The binder covers a mostly helical surface of a DUF1492 domain-containing protein, where hydrophobic side chains lie among aspartates, glutamates and lysines. It is a 69-residue minibinder with two helices.

Target sequence: MTTKEYLGQISRLNRMINNKLTEIAQLKDMAASISAPQNGERVQTTPNFDKIGTKYAKIDEMERKIDGMVDELVDKKEKIIQQIDSMEDENTYNILFARYIEKKTFEVIATEMKYSWRQVVRLHGTALKQFEKKYGEVYLNQ

Starting binder: MDEDDRRRSRRRRRRKRRRRELEAIQEKLDKTISALLMFPRRSRGSGSTIDSARRLYRAYIRRYIRSIR

Predicted structure:
Amino acid sequence: MTTKEYLGQISRLNRMINNKLTEIAQLKDMAASISAPQNGERVQTTPNFDKIGTKYAKIDEMERKIDGMVDELVDKKEKIIQQIDSMEDENTYNILFARYIEKKTFEVIATEMKYSWRQVVRLHGTALKQFEKKYGEVYLNQ
Amino acid sequence: MDEDDRRRSRRRRRRKRRRRELEAIQEKLDKTISALLMFPRRSRGSGSTIDSARRLYRAYIRRYIRSIR
């Protein structure tokens, strides 16, 4: 994977977790709708417990998948924070941390570092090259 | 607007609210975990800090899921 993809794993894992949580919310909404009384022509003589039970079992399975994603996210975040913290160039450290850990836009980073947006984009390119030189062996062949 | 339209409108508003709440919670949690991992106040090494971060994240996830009724 590229350097940008490696550093972007934290955001990717966060998005995957959010997507799974959204799916769980949707399944819970469907399960609540199935168990609610219905104002229909048909009289329901038995509850839809099999469908409700199946959806709650799926939710439990998805929770366990989220646990695995959380473990990976925390492990990757800890590793990447240590790698960024090891960068000797102050601009490299500040830009990579703000971009990939704090998830700030280049506009916000420029304001905080008191650089132009164009300077931040250039320094970010330099920071990626420095990071790759130091840590590229960890990920470039993956 | 009939009752079915009102029900669909309420469901759409509920889903949008939950999505915004999830994003806000995740942002706060992400900042907290990053701070925990960057500034370990204990001298016991990063292993116990990682486990604390995992437990915190999982607790928030379960609390969020349980809040959905």
């Amino acid at each position: 994977m590229t350097t940008k993809e490696y550093l972007g794993q934290i955001s990717r894992l966060n998005r995957m977790i959010n997507n799974k949580l959204t799916e769980i919310a949707q399944l819970k909404d469907m399960a609540a709708s199935i168990s609610a009384p219905q104002n229909g022509e048909r009289v329901q003589t038995t509850p839809n417990f099999d469908k409700i039970g199946t959806k709650y079992a799926k939710i439990d399975e998805m929770e366990r998948k989220i646990d695995g994603m959380v473990d990976e996210l925390v492990d990757k975040k800890e590793k990447i924070i240590q790698q960024i913290d090891s960068m000797e160039d102050e601009n490299t450290y500040n830009i990579l941390f703000a971009r990939y850990i704090e998830k700030k836009t280049f506009e916000v980073i420029a304001t905080e570092m008191k650089y132009s947006w164009r300077q931040v984009v250039r320094l970010h390119g330099t920071a990626l090259k420095q990071f790759e030189k130091k840590y590229g062996e960890v990920y470039l062949n993956q | 607007m009939d009752e079915d339209d009102r029900r669909r409108s309420r469901r759409r508003r509920r889903r949008k609210r939950r999505r915004r709440e999830l994003e806000a919670i995740q942002e706060k949690l992400d900042k907290t975990i990053s701070a925990l991992l960057m500034f370990p106040r204990r001298s016991r090494g990063s292993g116990s800090t990682i486990d604390s971060a995992r437990r915190l994240y999982r607790a928030y996830i379960r609390r969020y899921i349980r809040s959905i009724r």

All structures and binding effects here are computed predictions, not experimental findings. Each step mutates the running best, which begins as the starting binder and is replaced only when a variant improves on it.

## Step 1: S34T

Binder Ser34, in the first helix, hydrogen-bonds to target Lys77. Is S34T affinity-enhancing, affinity-reducing or neutral?

It is predicted to enhance affinity and is carried forward. Threonine keeps the hydrogen bond, so the contacts do not explain the gain, though its extra methyl group may improve local packing.

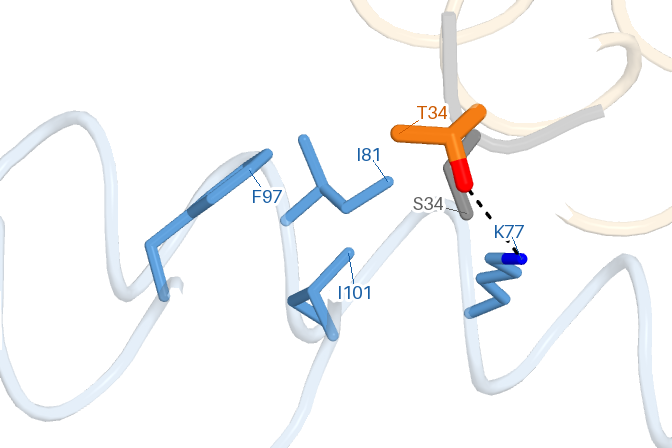
S34T is shown with the old side chain gray, the new one orange, and target Lys77, Ile81, Phe97 and Ile101 blue. Each close-up shows one of several predicted models, with close polar atoms joined by dashes; the discussion ignores those that don't recur across predictions.

## Step 2: R14N and I33E

In the binder's first helix, Arg14 forms a salt bridge with target Asp29, and Ile33 grazes target Lys77. Does the R14N, I33E variant gain or lose affinity?

It loses a great deal of predicted affinity. Glu33 pairs with target Lys77, but Asn14 has no lasting contact. The new salt bridge may not repay the lost one, although either mutation could be responsible.

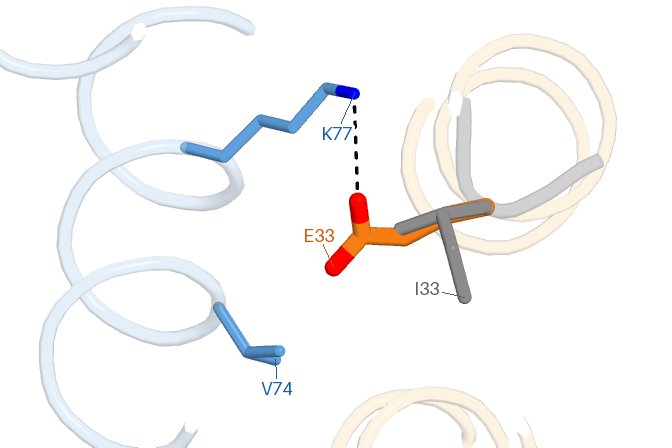
I33E is shown with target Val74 and Lys77.

## Step 3: R66M

Binder Arg66, in the second helix, only brushes target Lys28. Is it true that R66M loosens binding?

No, predicted binding is roughly equal. Methionine makes the same glancing contact, probably too marginal to matter.

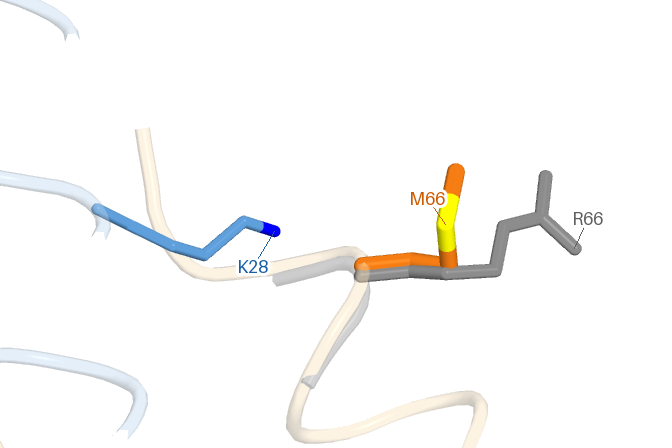
R66M is shown with target Lys28.

## Step 4: R54K and R58K

In the binder's second helix, Arg54 rests on target Asp71 and Val74 and pairs with Asp75. Binder Arg58 rests on target Asp67 and pairs with Asp71. What is the effect of R54K with R58K?

Positive, in the prediction, and both are kept. The lysines preserve these contacts, and Lys58 also reaches target Val70, while binder Gln26 loses its hydrogen bond to target Asn14. Slimmer cations may fit this acidic stretch better, but neither mutation can be credited alone.

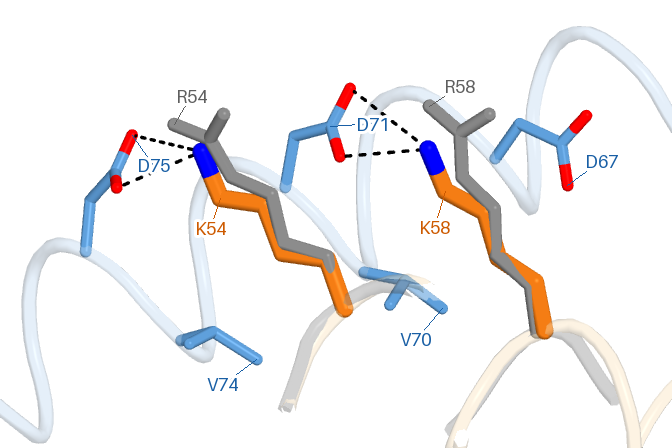
R54K and R58K are shown with target Asp67, Val70, Asp71, Val74 and Asp75.

## Step 5: Y57E and Y64H

On the same helix, binder Tyr57 hydrogen-bonds to target Asn14 and lies against Val70 and Leu73, while binder Tyr64 covers target Leu21. Does Y57E with Y64H help, hurt or do neither?

It hurts predicted binding badly. Glu57 retains only target Val70, and His64 scarcely reaches target Leu21. Placing a charge against a hydrophobic patch is a likely cost.

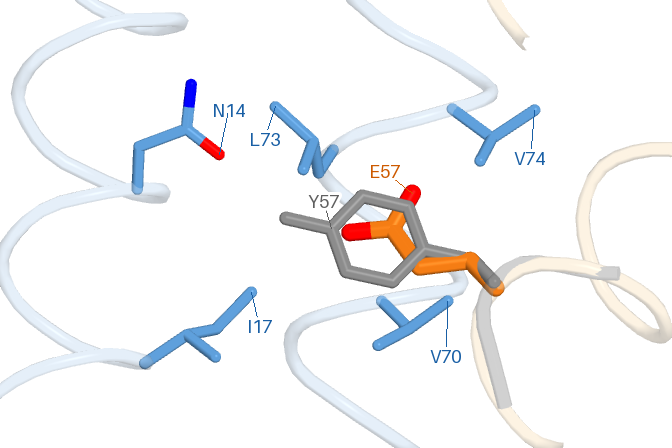
Y57E is shown with target Asn14, Val70 and Leu73.

## Step 6: R18M and K58D

Binder Arg18, in the first helix, pairs with target Asp29. Binder Lys58 pairs with target Asp71 and touches Asp67 and Val70. Would R18M with K58D make binding weaker or stronger?

Much weaker, the model predicts. Both salt bridges vanish, as does the one from binder Arg62 to target Asp67. Asp58 sits close to that same aspartate, which suggests repulsion, though R18M may contribute.

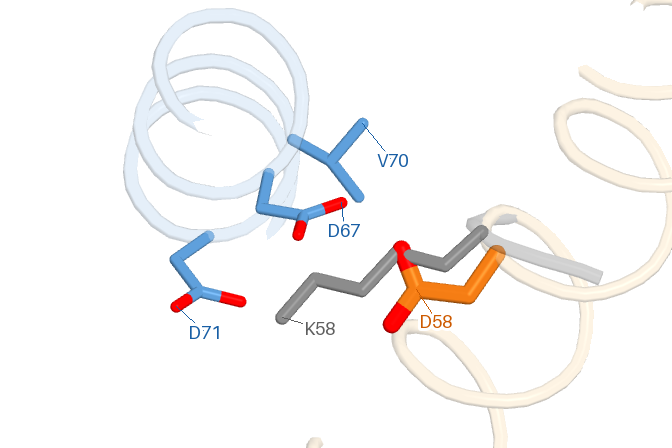
K58D is shown with target Asp67, Val70 and Asp71.

## Step 7: I50V and Y64H

In the binder's second helix, Ile50 leans on target Glu78, and Tyr64 on target Leu21. How should I50V with Y64H be categorised?

As affinity-neutral in the model. Both smaller residues keep their contacts. Since His64 is tolerated here, Y57E is the likelier cause of the loss in step 5.

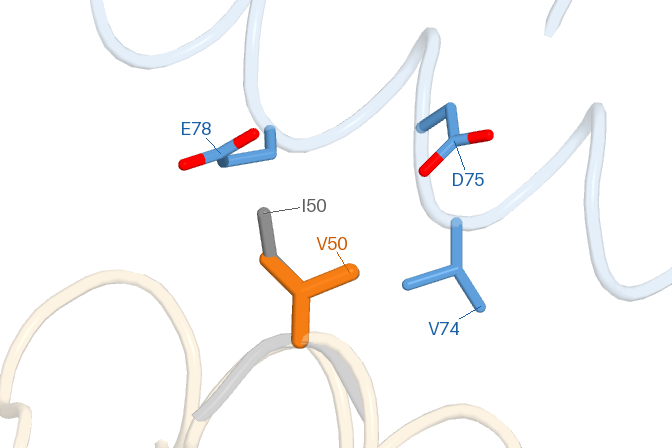
I50V is shown with target Val74, Asp75 and Glu78.

## Step 8: K58Y

Binder Lys58 lies along target Asp67 and Val70 and pairs with Asp71. Does K58Y gain or lose affinity?

Neither; predicted affinity is about unchanged. Tyrosine keeps the packing and hydrogen-bonds to target Asp71, so a positive charge seems dispensable here.

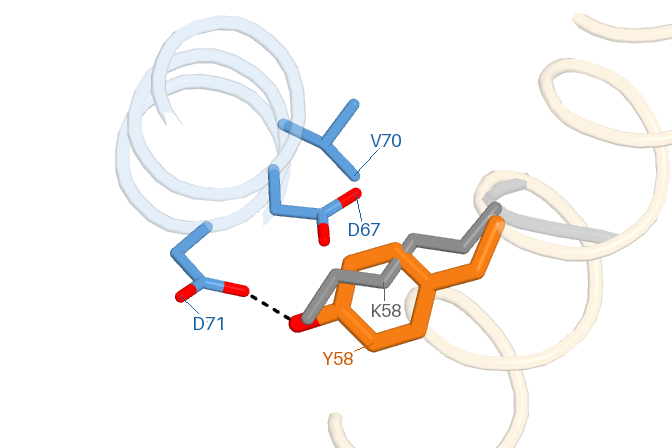
K58Y is shown with target Asp67, Val70 and Asp71.

## Step 9: L22R and K58M

Binder Leu22, in the first helix, contacts target Asn18 and Leu21, and binder Lys58 still pairs with target Asp71. Is it true that L22R with K58M binds less tightly than the running best?

No, modelled binding is similar. Arg22 keeps target Leu21 and hydrogen-bonds to target Thr22. Met58 gives up the salt bridge but stays against target Asp67 and Val70, which may be enough.

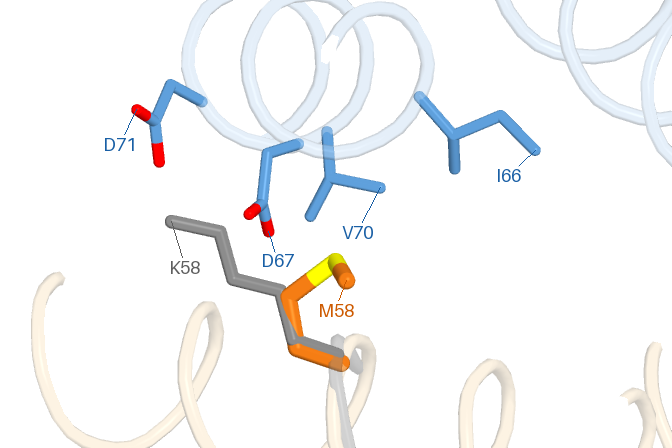
K58M is shown with target Ile66, Asp67, Val70 and Asp71.

## Step 10: L22H and R62H

Binder Leu22 touches target Asn18 and Leu21, while binder Arg62, in the second helix, pairs with target Asp67. What does L22H with R62H do to binding?

Little, by prediction. His22 hydrogen-bonds to target Asn18, and His62 hydrogen-bonds to target Asp67 while touching Glu63. These polar contacts may offset those lost.

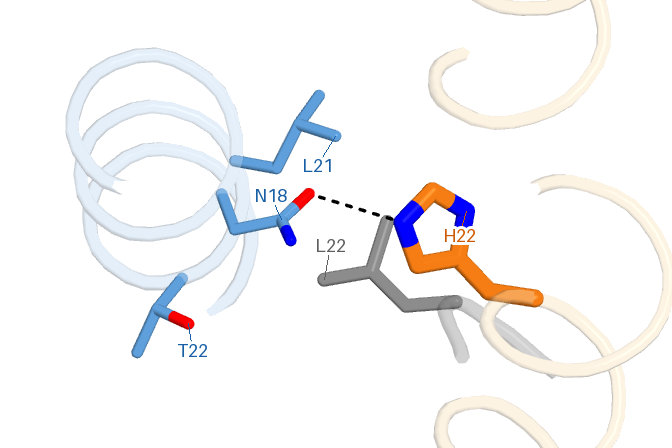
L22H is shown with target Asn18, Leu21 and Thr22.

## Step 11: T34Y and I68W

Binder Thr34 hydrogen-bonds to target Lys77. Ile68, in the binder's tail, rests on target Ala25 and Lys28, with a backbone hydrogen bond to the lysine. Is T34Y with I68W helpful, harmful or neutral?

Very harmful to predicted binding. The variant cannot be placed reliably on the target, so its contacts are unknown. Either aromatic side chain may be too bulky for its site.

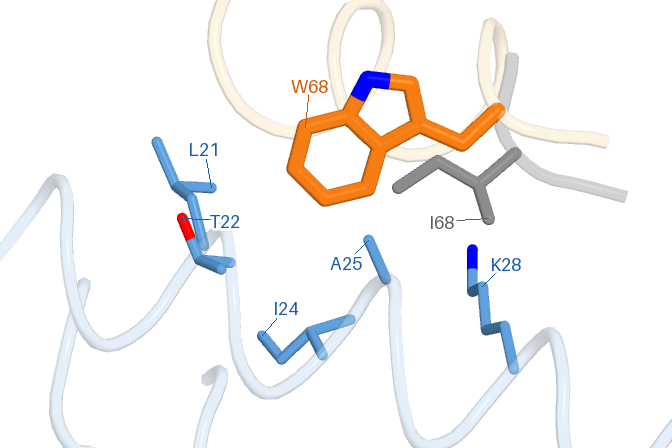
I68W is shown with target Leu21, Ala25 and Lys28.

## Step 12: R66W

Binder Arg66 skims target Lys28. Would R66W bind more weakly or more strongly than the running best?

Probably neither; the predictions are about level. Tryptophan also just skims that lysine, which fits a position at the interface's edge.

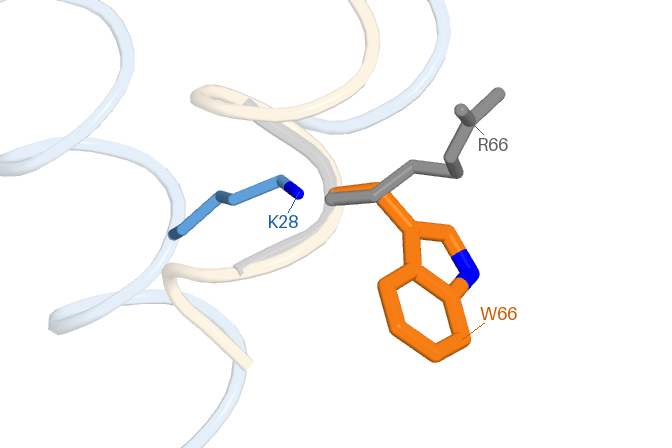
R66W is shown with target Lys28.

## Step 13: L37E and M38W

In the binder's first helix, Leu37 nestles against target Lys77, Glu78 and Ile81, and Met38 against target Phe97. Does L37E with M38W enhance affinity, reduce it or leave it alone?

It sharply reduces predicted affinity, and no dependable pose emerges. Glu37 would bring a negative charge near target Glu78 and Ile81, while Trp38 might crowd target Phe97. Their effects cannot be separated.

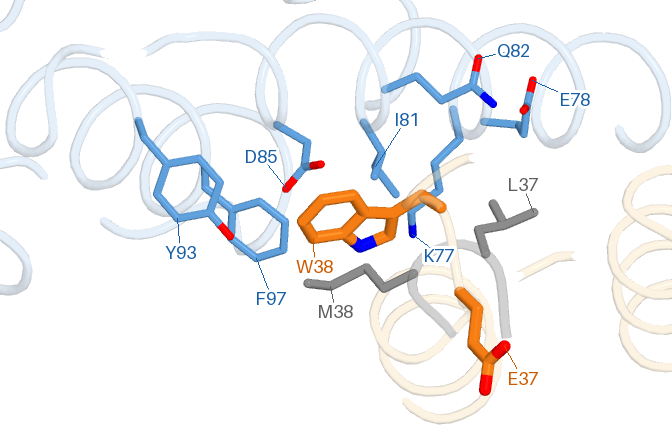
L37E and M38W are laid onto the earlier design's pose, with target Lys77, Glu78, Ile81 and Phe97.

## Step 14: L22Y and Y57L

Binder Leu22 meets target Asn18 and Leu21, and binder Tyr57 meets target Asn14, Val70 and Leu73. Does L22Y with Y57L gain or lose affinity?

Neither; computed affinity holds about steady. Tyr22 keeps target Leu21, and Leu57 keeps target Val70. Glu57 had that same contact in step 5, so hydrophobic character may matter more here than tyrosine's hydrogen bond.

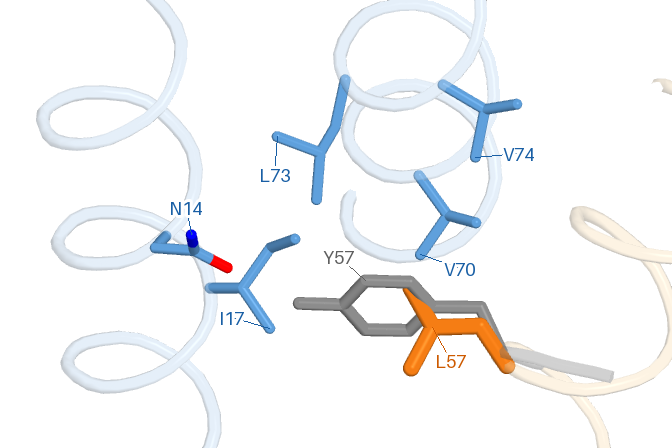
Y57L is shown with target Asn14, Val70 and Leu73.

## Step 15: D30F and Y57F

Binder Asp30, in the first helix, forms salt bridges with target Lys77 and Lys103. Binder Tyr57 hydrogen-bonds to target Asn14 and covers Val70 and Leu73. Is it true that D30F with Y57F loosens binding?

Yes, the variant is predicted to bind less tightly. Phe30 trades the salt bridges for packing against those lysines and target Ile101 and Glu102. Phe57 loses only the hydrogen bond. Because step 14 tolerates that loss, D30F is the likelier cause.

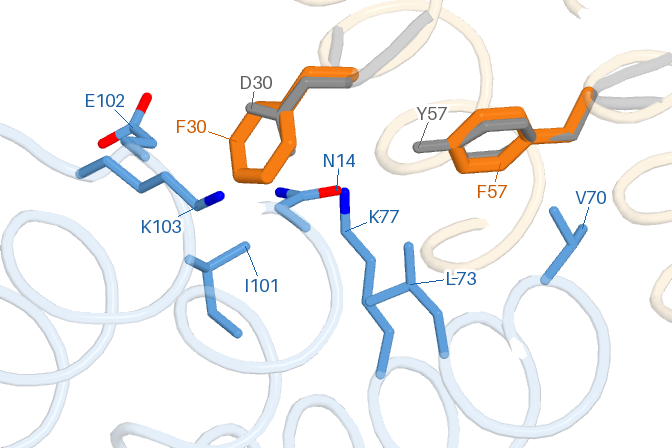
D30F and Y57F are shown with target Asn14, Val70, Leu73, Lys77 and Lys103.

## Step 16: R15Y and Q26M

In the binder's first helix, Arg15 has no lasting target contact, and Gln26 grazes target Asn14 and Asn18. What is the effect of R15Y with Q26M?

Positive, as modelled, and both are carried forward. Tyr15 settles on target Ala25, Lys28 and Asp29, while Met26 makes no stable contact. Binder Arg11 takes over the salt bridge to target Asp29 from binder Arg18, and binder Leu22 leaves target Leu21. The new aromatic packing is a plausible reason, though neither mutation is tested alone.

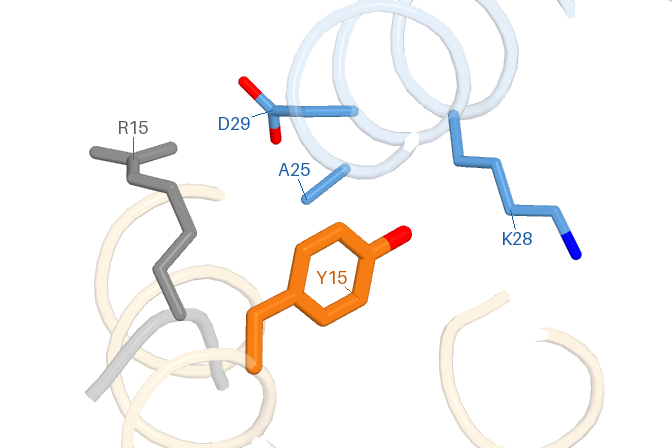
R15Y is shown with target Ala25, Lys28 and Asp29, the old binder laid onto the new pose.

## Step 17: R18N and S43T

Neither binder Arg18 nor Ser43, in the binder's connecting loop, now holds a steady contact with the target. Does R18N with S43T help, hurt or do neither?

It hurts predicted binding. Neither new residue engages the target, but binder Arg11 loses contacts with target Ala32, Ser33 and the backbone of Asp29. The effect may be indirect, as local contacts do not explain it.

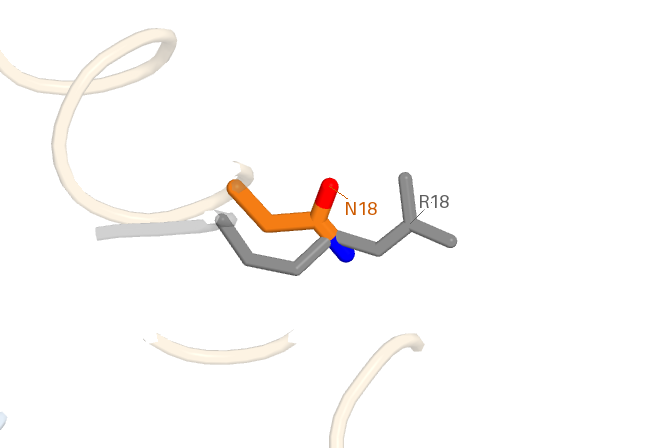
R18N is shown with no target residue near enough to draw.

## What the target wants

The overall best comes from step 16 and carries R15Y, Q26M, S34T, R54K and R58K. It is predicted to bind far better than the start, with a confidently modelled interface.

Final binder: MDEDDRRRSRRRRRYKRRRRELEAIMEKLDKTITALLMFPRRSRGSGSTIDSAKRLYKAYIRRYIRSIR

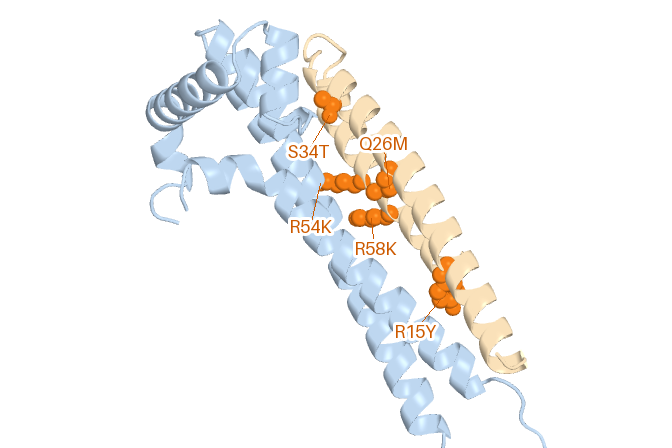
The final complex is shown with the target pale blue, the binder pale orange and the mutated side chains as orange spheres.

The predictions favor complementary charges around a hydrophobic centre. Binder Lys54, Lys58 and Arg62 meet target Asp75, Asp71 and Asp67, although uncharged residues that preserve contact are tolerated at 58 and 62. Binder Asp30 pairs with target Lys77, and binder Arg11 and Arg12 with target Asp29.

For packing, they favor a binder with tyrosine at 15, compact threonine at 34, leucine at 37, methionine at 38 and a hydrophobic residue at 57. Binder Ile61, Ile65 and Ile68 extend this surface, though the first two are never varied. Binder positions 22, 50, 64 and 66 appear more forgiving.

The predictions argue against acids at binder positions 37, 57 and 58, large aromatics at 34, 38 and 68, and removing the charges at 14, 18 and 30. Each of these warnings comes from paired mutations and remains an inference.